# Substitutions in a minibinder against a bacterial secondary thiamine-phosphate synthase enzyme

Target sequence: MRQTFTVATPSHAALVPIDREVQSAIDALGLRDGVLHLFTLHTTCALLINENADPDVVGDVLRRLETMVPWQVAGDRHGEGNSAAHVKSLLIGPDLTLPVQDGQPLLGTWQGVFLAEFDGPRRRTVVATALRA

Starting binder sequence: GEIRLVKDALRAEFEENGFDEALAMSDAFFEENGLDDSASLEELAAVFEKNPQSSIVSYIAGLFGEDEEYSEDFSEEQREFLRELYRKYAH

A model of the two together, with the target as the first chain:
Amino acid sequence: MRQTFTVATPSHAALVPIDREVQSAIDALGLRDGVLHLFTLHTTCALLINENADPDVVGDVLRRLETMVPWQVAGDRHGEGNSAAHVKSLLIGPDLTLPVQDGQPLLGTWQGVFLAEFDGPRRRTVVATALRA
Amino acid sequence: GEIRLVKDALRAEFEENGFDEALAMSDAFFEENGLDDSASLEELAAVFEKNPQSSIVSYIAGLFGEDEEYSEDFSEEQREFLRELYRKYAH
Repeated sequence: MRQTFTVATPSHAALVPIDREVQSAIDALGLRDGVLHLFTLHTTCALLINENADPDVVGDVLRRLETMVPWQVAGDRHGEGNSAAHVKSLLIGPDLTLPVQDGQPLLGTWQGVFLAEFDGPRRRTVVATALRA
Repeated sequence: GEIRLVKDALRAEFEENGFDEALAMSDAFFEENGLDDSASLEELAAVFEKNPQSSIVSYIAGLFGEDEEYSEDFSEEQREFLRELYRKYAH
């Protein structure tokens, strides 16, 4: 059984918290104990877990990703001009596997679930699939 | 015109969510492509065809998805046109 949800992203690069959408999917799927798999249907965004307490962490992550994979590199041939977004997406990945316990994602105190936008703003699709324990 | 209705829908969403950067990018998109308030949906579609992978094109097309109702000001014919844009560009 699956749930699909959309994430509106606000800017060219962003880490968008999706903890509310994740909880809503868990609730809608009736998932109490097991695993929730999340999969994004795009090649220029990604899914990740990182700190969701200090917003400076998000800013530092995005700045360092831009340093590692600059938007413009001589030799890029992709006609869209967004090869950097594809590379960032490749490095981080399109999916997450989250343990679920007592109807809640089993996350540490500092952990949040994010959709990482690398070529926004866009409306991004995520598929949530339940695997029951 | 028809474009004014699209612009009003975008502005409402971006302002409601506090998406200031997206709003600025949206405004720039319409200005750069000569899509003033009197422009038609056909003119919008022509711009989409030139830039089918643009983030803002994908965003605009996505507003008119299957279960979205942004305004009763759109006629049934206009809604069908927008749904065709959704099917073609919101992927």

All structures and binding outcomes below were computed, and experiments might show something different.

## A22R

The first design replaced A22 in the binder's second helix with arginine. The starting binder had no reliable placement on the target, so the alanine's contacts were unknown. Predicted affinity decreased. The variant also lacked a dependable pose, leaving the decrease unexplained.

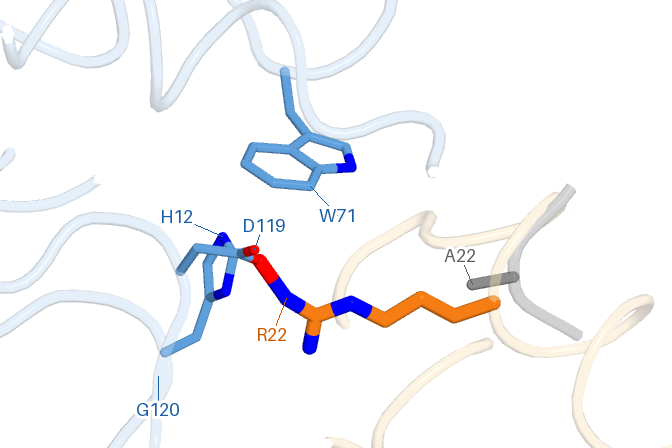
A22R with the earlier binder overlaid on the new pose, showing the old side chain in gray, the new in orange and target H12, W71, D119 and G120 in blue. In every panel, a dashed line is a polar contact in that particular model; the description keeps to bonds found in a majority of the models.

## I56R

Binder I56, in the fourth helix and without known partners, became arginine. This design was predicted to bind more weakly than the start. Its placement remained uncertain, so no contact could account for the result.

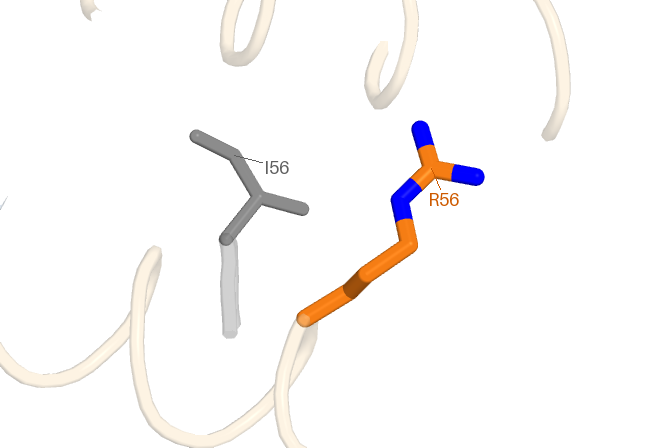
I56R with the earlier binder overlaid on the new pose and no target residue near enough to draw.

## E21N/S55W/G62D

One substitution fell in the binder's second helix and two in its fourth, all at positions with no assignable contacts. Together they were expected to hurt binding. No credible complex emerged to distinguish their effects.

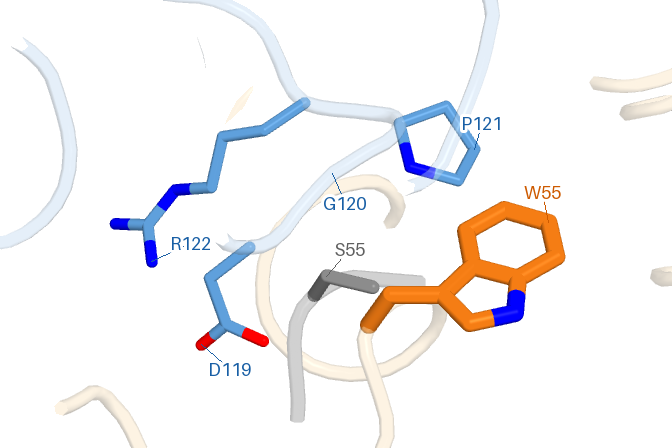
S55W beside target D119, G120, P121 and R122.

## A22V/Q53A/L63Y

This design altered binder helix residues A22 and L63 and loop residue Q53, whose partners were likewise unknown. Predicted affinity was essentially unchanged and the pose stayed unresolved. The starting sequence remained the current lead.

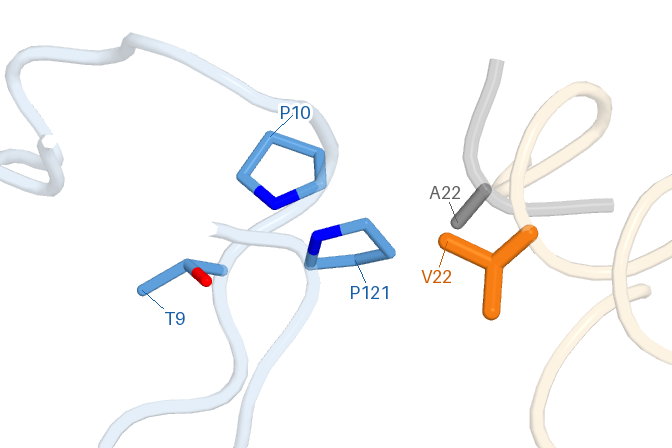
A22V beside target T9, P10 and P121.

## E21Y/Y59F/L63M

Three helical binder residues, none with established contacts, were exchanged together. Predicted affinity fell relative to the start. The model again could not place the binder with confidence, and the set was dropped.

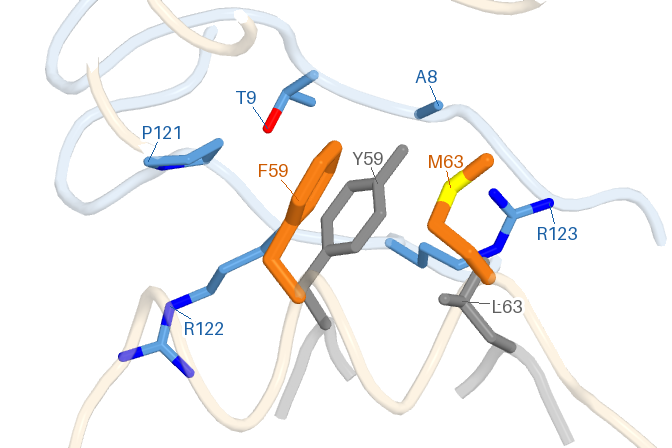
Y59F and L63M beside target A8, T9, P121, R122 and R123.

## H91R

The binder's C-terminal histidine, which had no defined partner, became arginine. Predicted affinity increased, and this design became the current lead. A confident pose now appeared, with R91 forming a salt bridge to target E80 and a backbone hydrogen bond to target H42. Arginine is longer than histidine and dependably positive, so pairing with the glutamate probably helped settle the binder.

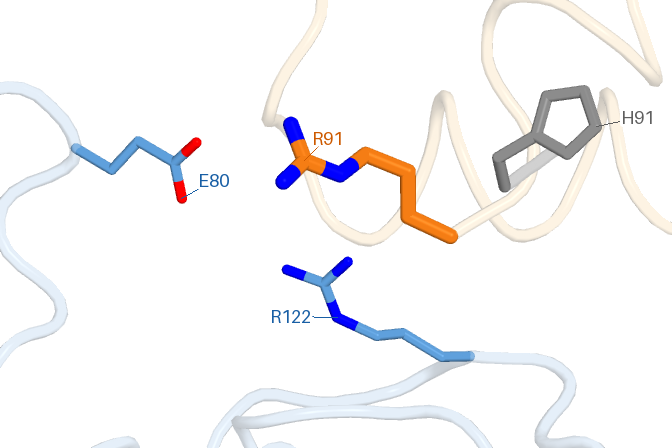
H91R beside target E80 and R122.

## L63M

In the current lead, L63 of the binder's fourth helix rested against target R123. Methionine here was predicted to bind more tightly and was carried forward. M63 kept the same partner, while binder A22 gained a backbone-to-backbone hydrogen bond with target P10. The flexible, unbranched side chain may have let the binder seat more closely.

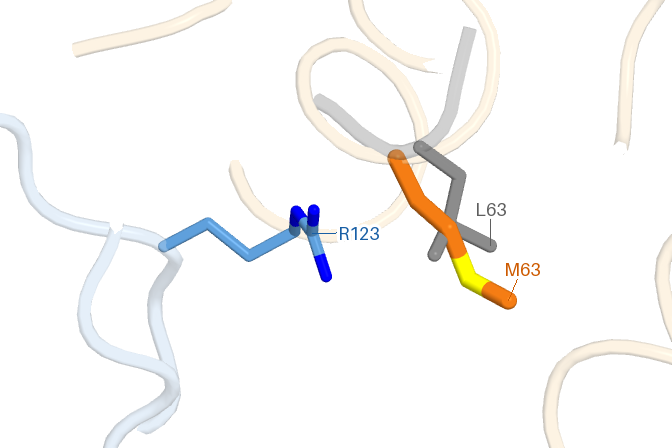
L63M beside target R123.

## F19A/Q53D/R91H

Three binder loop residues changed. F19 had packed against target A8, T9 and P10, Q53 had lain against target E80 with a backbone hydrogen bond to R122, and R91 had engaged target E80 and H42. Predicted affinity decreased sharply, and the pose became unreliable. Removing the ring, losing the salt bridge and placing an aspartate near the acidic E80 could each have contributed.

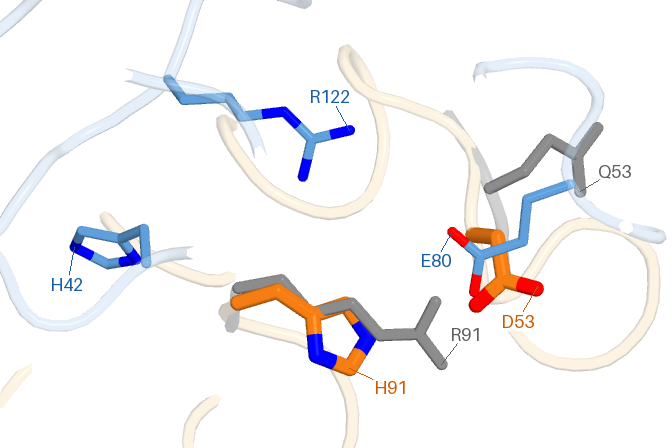
R91H and Q53D with the variant overlaid on the earlier pose, beside target H42, E80 and R122.

## E66F

Binder loop residue E66, which formed a salt bridge with target R123, became phenylalanine. The substitution was expected to hurt binding and was not retained. F66 packed against target T6 instead, a contact that apparently did not repay the lost charge pair in this background.

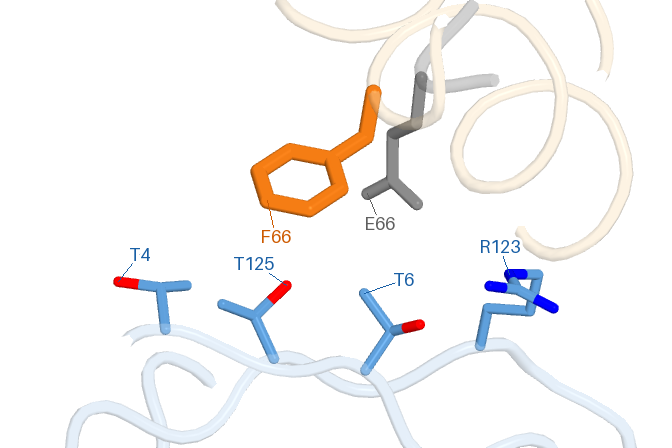
E66F beside target T4, T6, R123 and T125.

## S55A/I56L/E66T

Binder S55 had nestled against target G120, P121 and R122, hydrogen bonding to the backbone of the first two. Binder I56 only grazed target P121, and E66 paired with target R123. With all three replaced, the design was predicted to bind much more weakly and had no trustworthy pose. Losing both the serine hydroxyl and the glutamate charge was a plausible cause, though the effects were not separated.

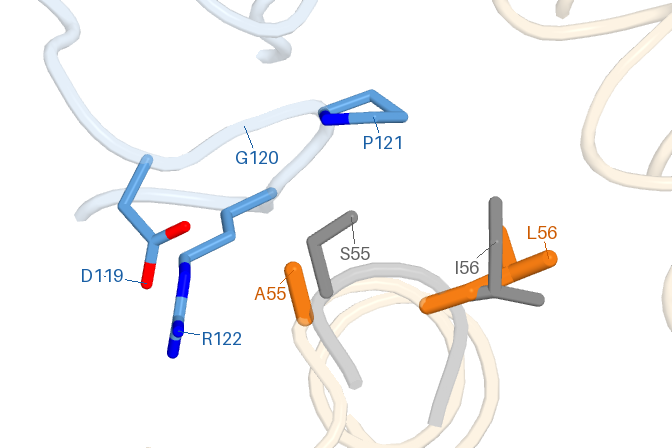
S55A and I56L beside target D119, G120, P121 and R122.

## M63L/E66G/R91H

This design restored the binder's original residues at 63 and 91 and put glycine at 66. M63 and E66 had contacted target R123, and R91 had held target E80 and H42. Predicted affinity decreased. L63 still packed on R123, but G66 had no stable partner and H91 merely brushed target H42 and R122. The loss of both salt bridges probably contributed.

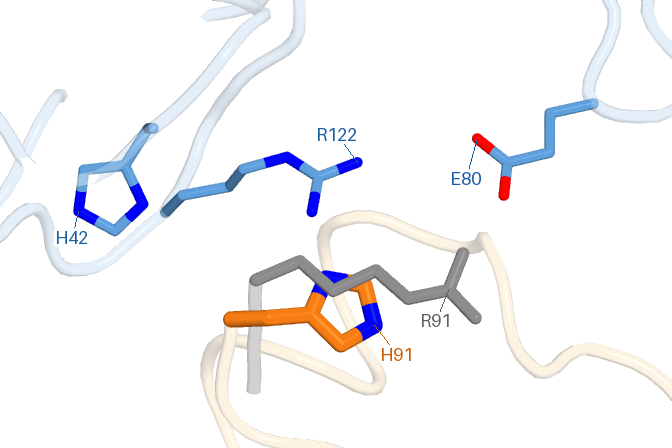
R91H beside target H42, E80 and R122.

## F19Y/Q53A/G62H

Before these substitutions, binder F19 covered target A8, T9 and P10, Q53 contacted target E80 and R122, and G62 in the fourth helix scarcely reached target R123. The combination was predicted to bind more tightly and became the current lead.

Y19 kept the ring packing and added a hydrogen bond to the target A8 backbone. A53 retained only the contact with E80, while H62 packed on R123 and hydrogen bonded to target T125. Binder A22 and R91 also gained packing on target P10 and E80, respectively, and binder D67 formed a salt bridge with R123. Added hydrogen bonds to the target's strands may explain the gain, but no single substitution could be credited.

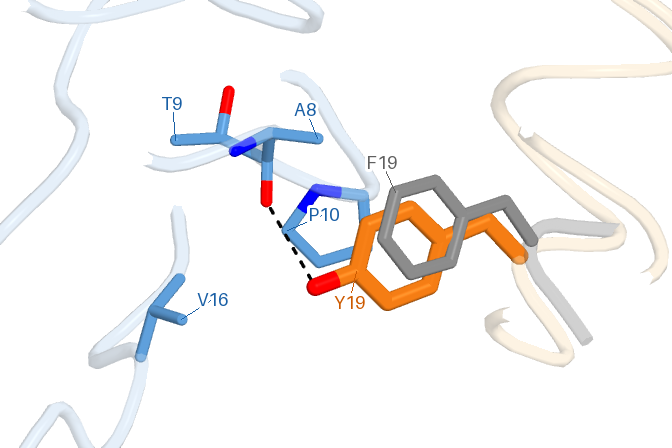
F19Y beside target A8, T9, P10 and V16.

## S55T

Threonine added a methyl group to binder S55, which lay against target G120 to R122 and hydrogen bonded to the G120 and P121 backbone. Predicted affinity declined. T55 extended its packing to target D119 but kept only the bond to P121, suggesting that branching compromised the fit against this loop.

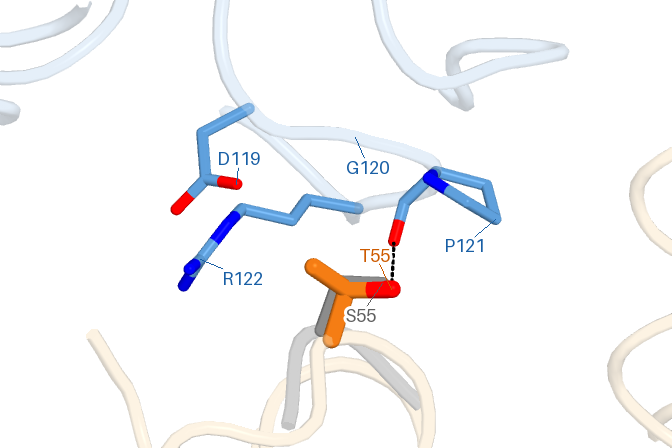
S55T beside target D119, G120, P121 and R122.

## Y59F/D67Y/R91Q

Binder Y59, in the fourth helix, had packed along target P121, R122 and R123. Binder loop residues D67 and R91 had formed salt bridges with target R123 and E80, respectively, and R91 also made a backbone hydrogen bond to R122. The three substitutions were expected to hurt binding. F59 exchanged P121 for target A8, Y67 lay on target T6, and Q91 made only glancing contact with target H42 and R122. The new packing probably could not offset the missing charge pairs.

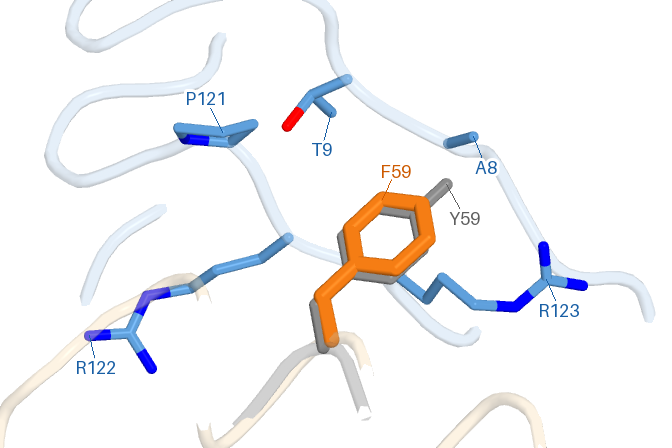
Y59F beside target A8, T9, P121, R122 and R123.

## S55I

Isoleucine replaced binder S55, whose hydroxyl sat against the backbone of target G120 and P121. A large decrease in predicted affinity followed. I55 packed along target D119 to R122 without hydrogen bonding, and binder A22 and A53 lost their packing on target P10 and E80. A bulky, nonpolar side chain probably left the backbone unsatisfied and displaced neighbouring parts of the binder.

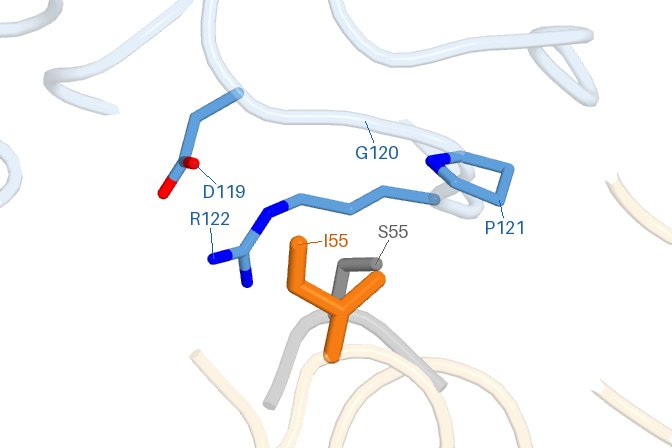
S55I beside target D119, G120, P121 and R122.

## D27E/E66F

Binder D27, in the second helix, had no lasting target contact, and E66 by now only grazed target T125. Replacing both increased predicted affinity, giving a new current lead. E27 stayed clear of the target, while F66 packed on target T4 and T125. Binder H62 gained packing on target T6 and a hydrogen bond to R123, although binder D67 lost its salt bridge.

E66F alone had lowered predicted affinity earlier, when it removed a salt bridge made by E66. Here the glutamate had little to give up, which may explain the difference, though a contribution from D27E could not be excluded.

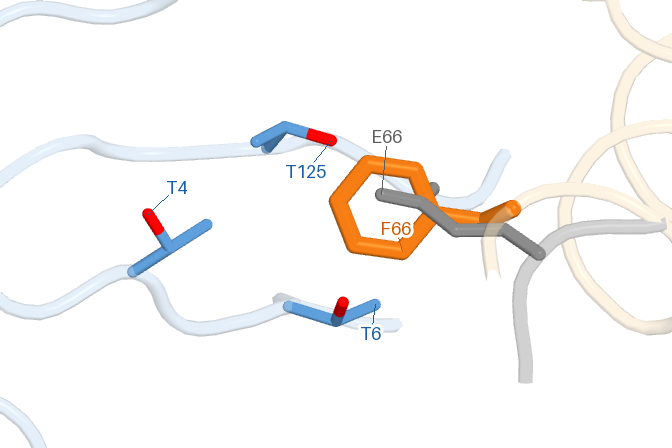
E66F beside target T4, T6 and T125.

## A53Q/F66E/R91H

Three binder loop positions returned to their starting residues. A53 had packed on target E80 and F66 on target T4 and T125. R91 had paired with E80 and made backbone hydrogen bonds to target R122 and R124. The design was predicted to bind far more weakly. Q53 hardly reached R122, E66 found no steady partner, H91 kept only the bond to R122, and binder H62 left target T6. Loosening the hold on both E80 and the threonine patch was the likely cause.

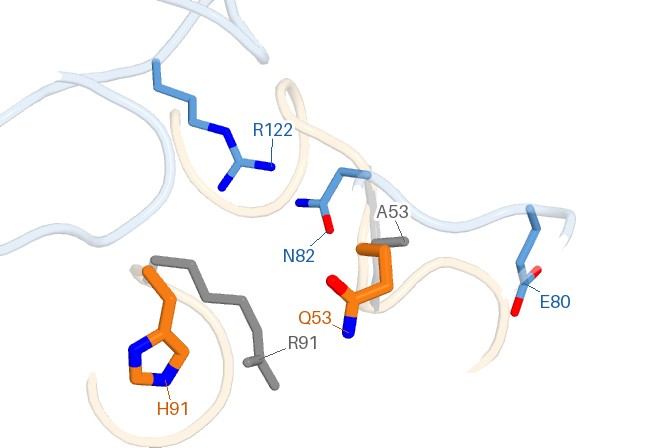
R91H and A53Q beside target E80, N82 and R122.

## The final design and the target's preferences

The best design overall carried F19Y/D27E/Q53A/G62H/L63M/E66F/H91R. It had a confidently modelled interface and was predicted to bind far more tightly than the start.

Final binder sequence: GEIRLVKDALRAEFEENGYDEALAMSEAFFEENGLDDSASLEELAAVFEKNPASSIVSYIAHMFGFDEEYSEDFSEEQREFLRELYRKYAR

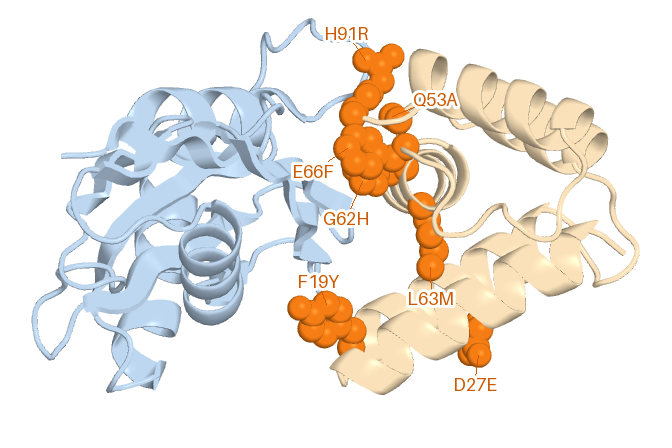
The final complex, with the target in pale blue, the binder in pale orange and side chains that differ from the start as orange spheres.

The predictions favored a binder centred on target G120 to R123. Single substitutions gave the clearest support for a long, positive arginine at binder position 91 to meet target E80, a small hydrogen-bonding serine at 55 against the target's loop backbone, and a flexible methionine at 63 against target R123.

Support for other positions came from combined substitutions. Tyrosine at binder position 19 covered target A8 to P10, alanine at 53 lay against target E80, and histidine at 62 bonded to target R123 and T125. Phenylalanine at 66 suited target T4 and T125 once the glutamate there had no salt bridge to lose. The unchanged binder Y59 spanned target A8 and P121 to R123, while binder E13 and S58 supplied polar partners for target R123 and R122, and binder A22 hydrogen bonded to the target P10 backbone.

The predictions disfavored branched or bulky side chains at binder position 55 and every combination that removed R91. They also argued against trading an existing salt bridge for aromatic packing alone.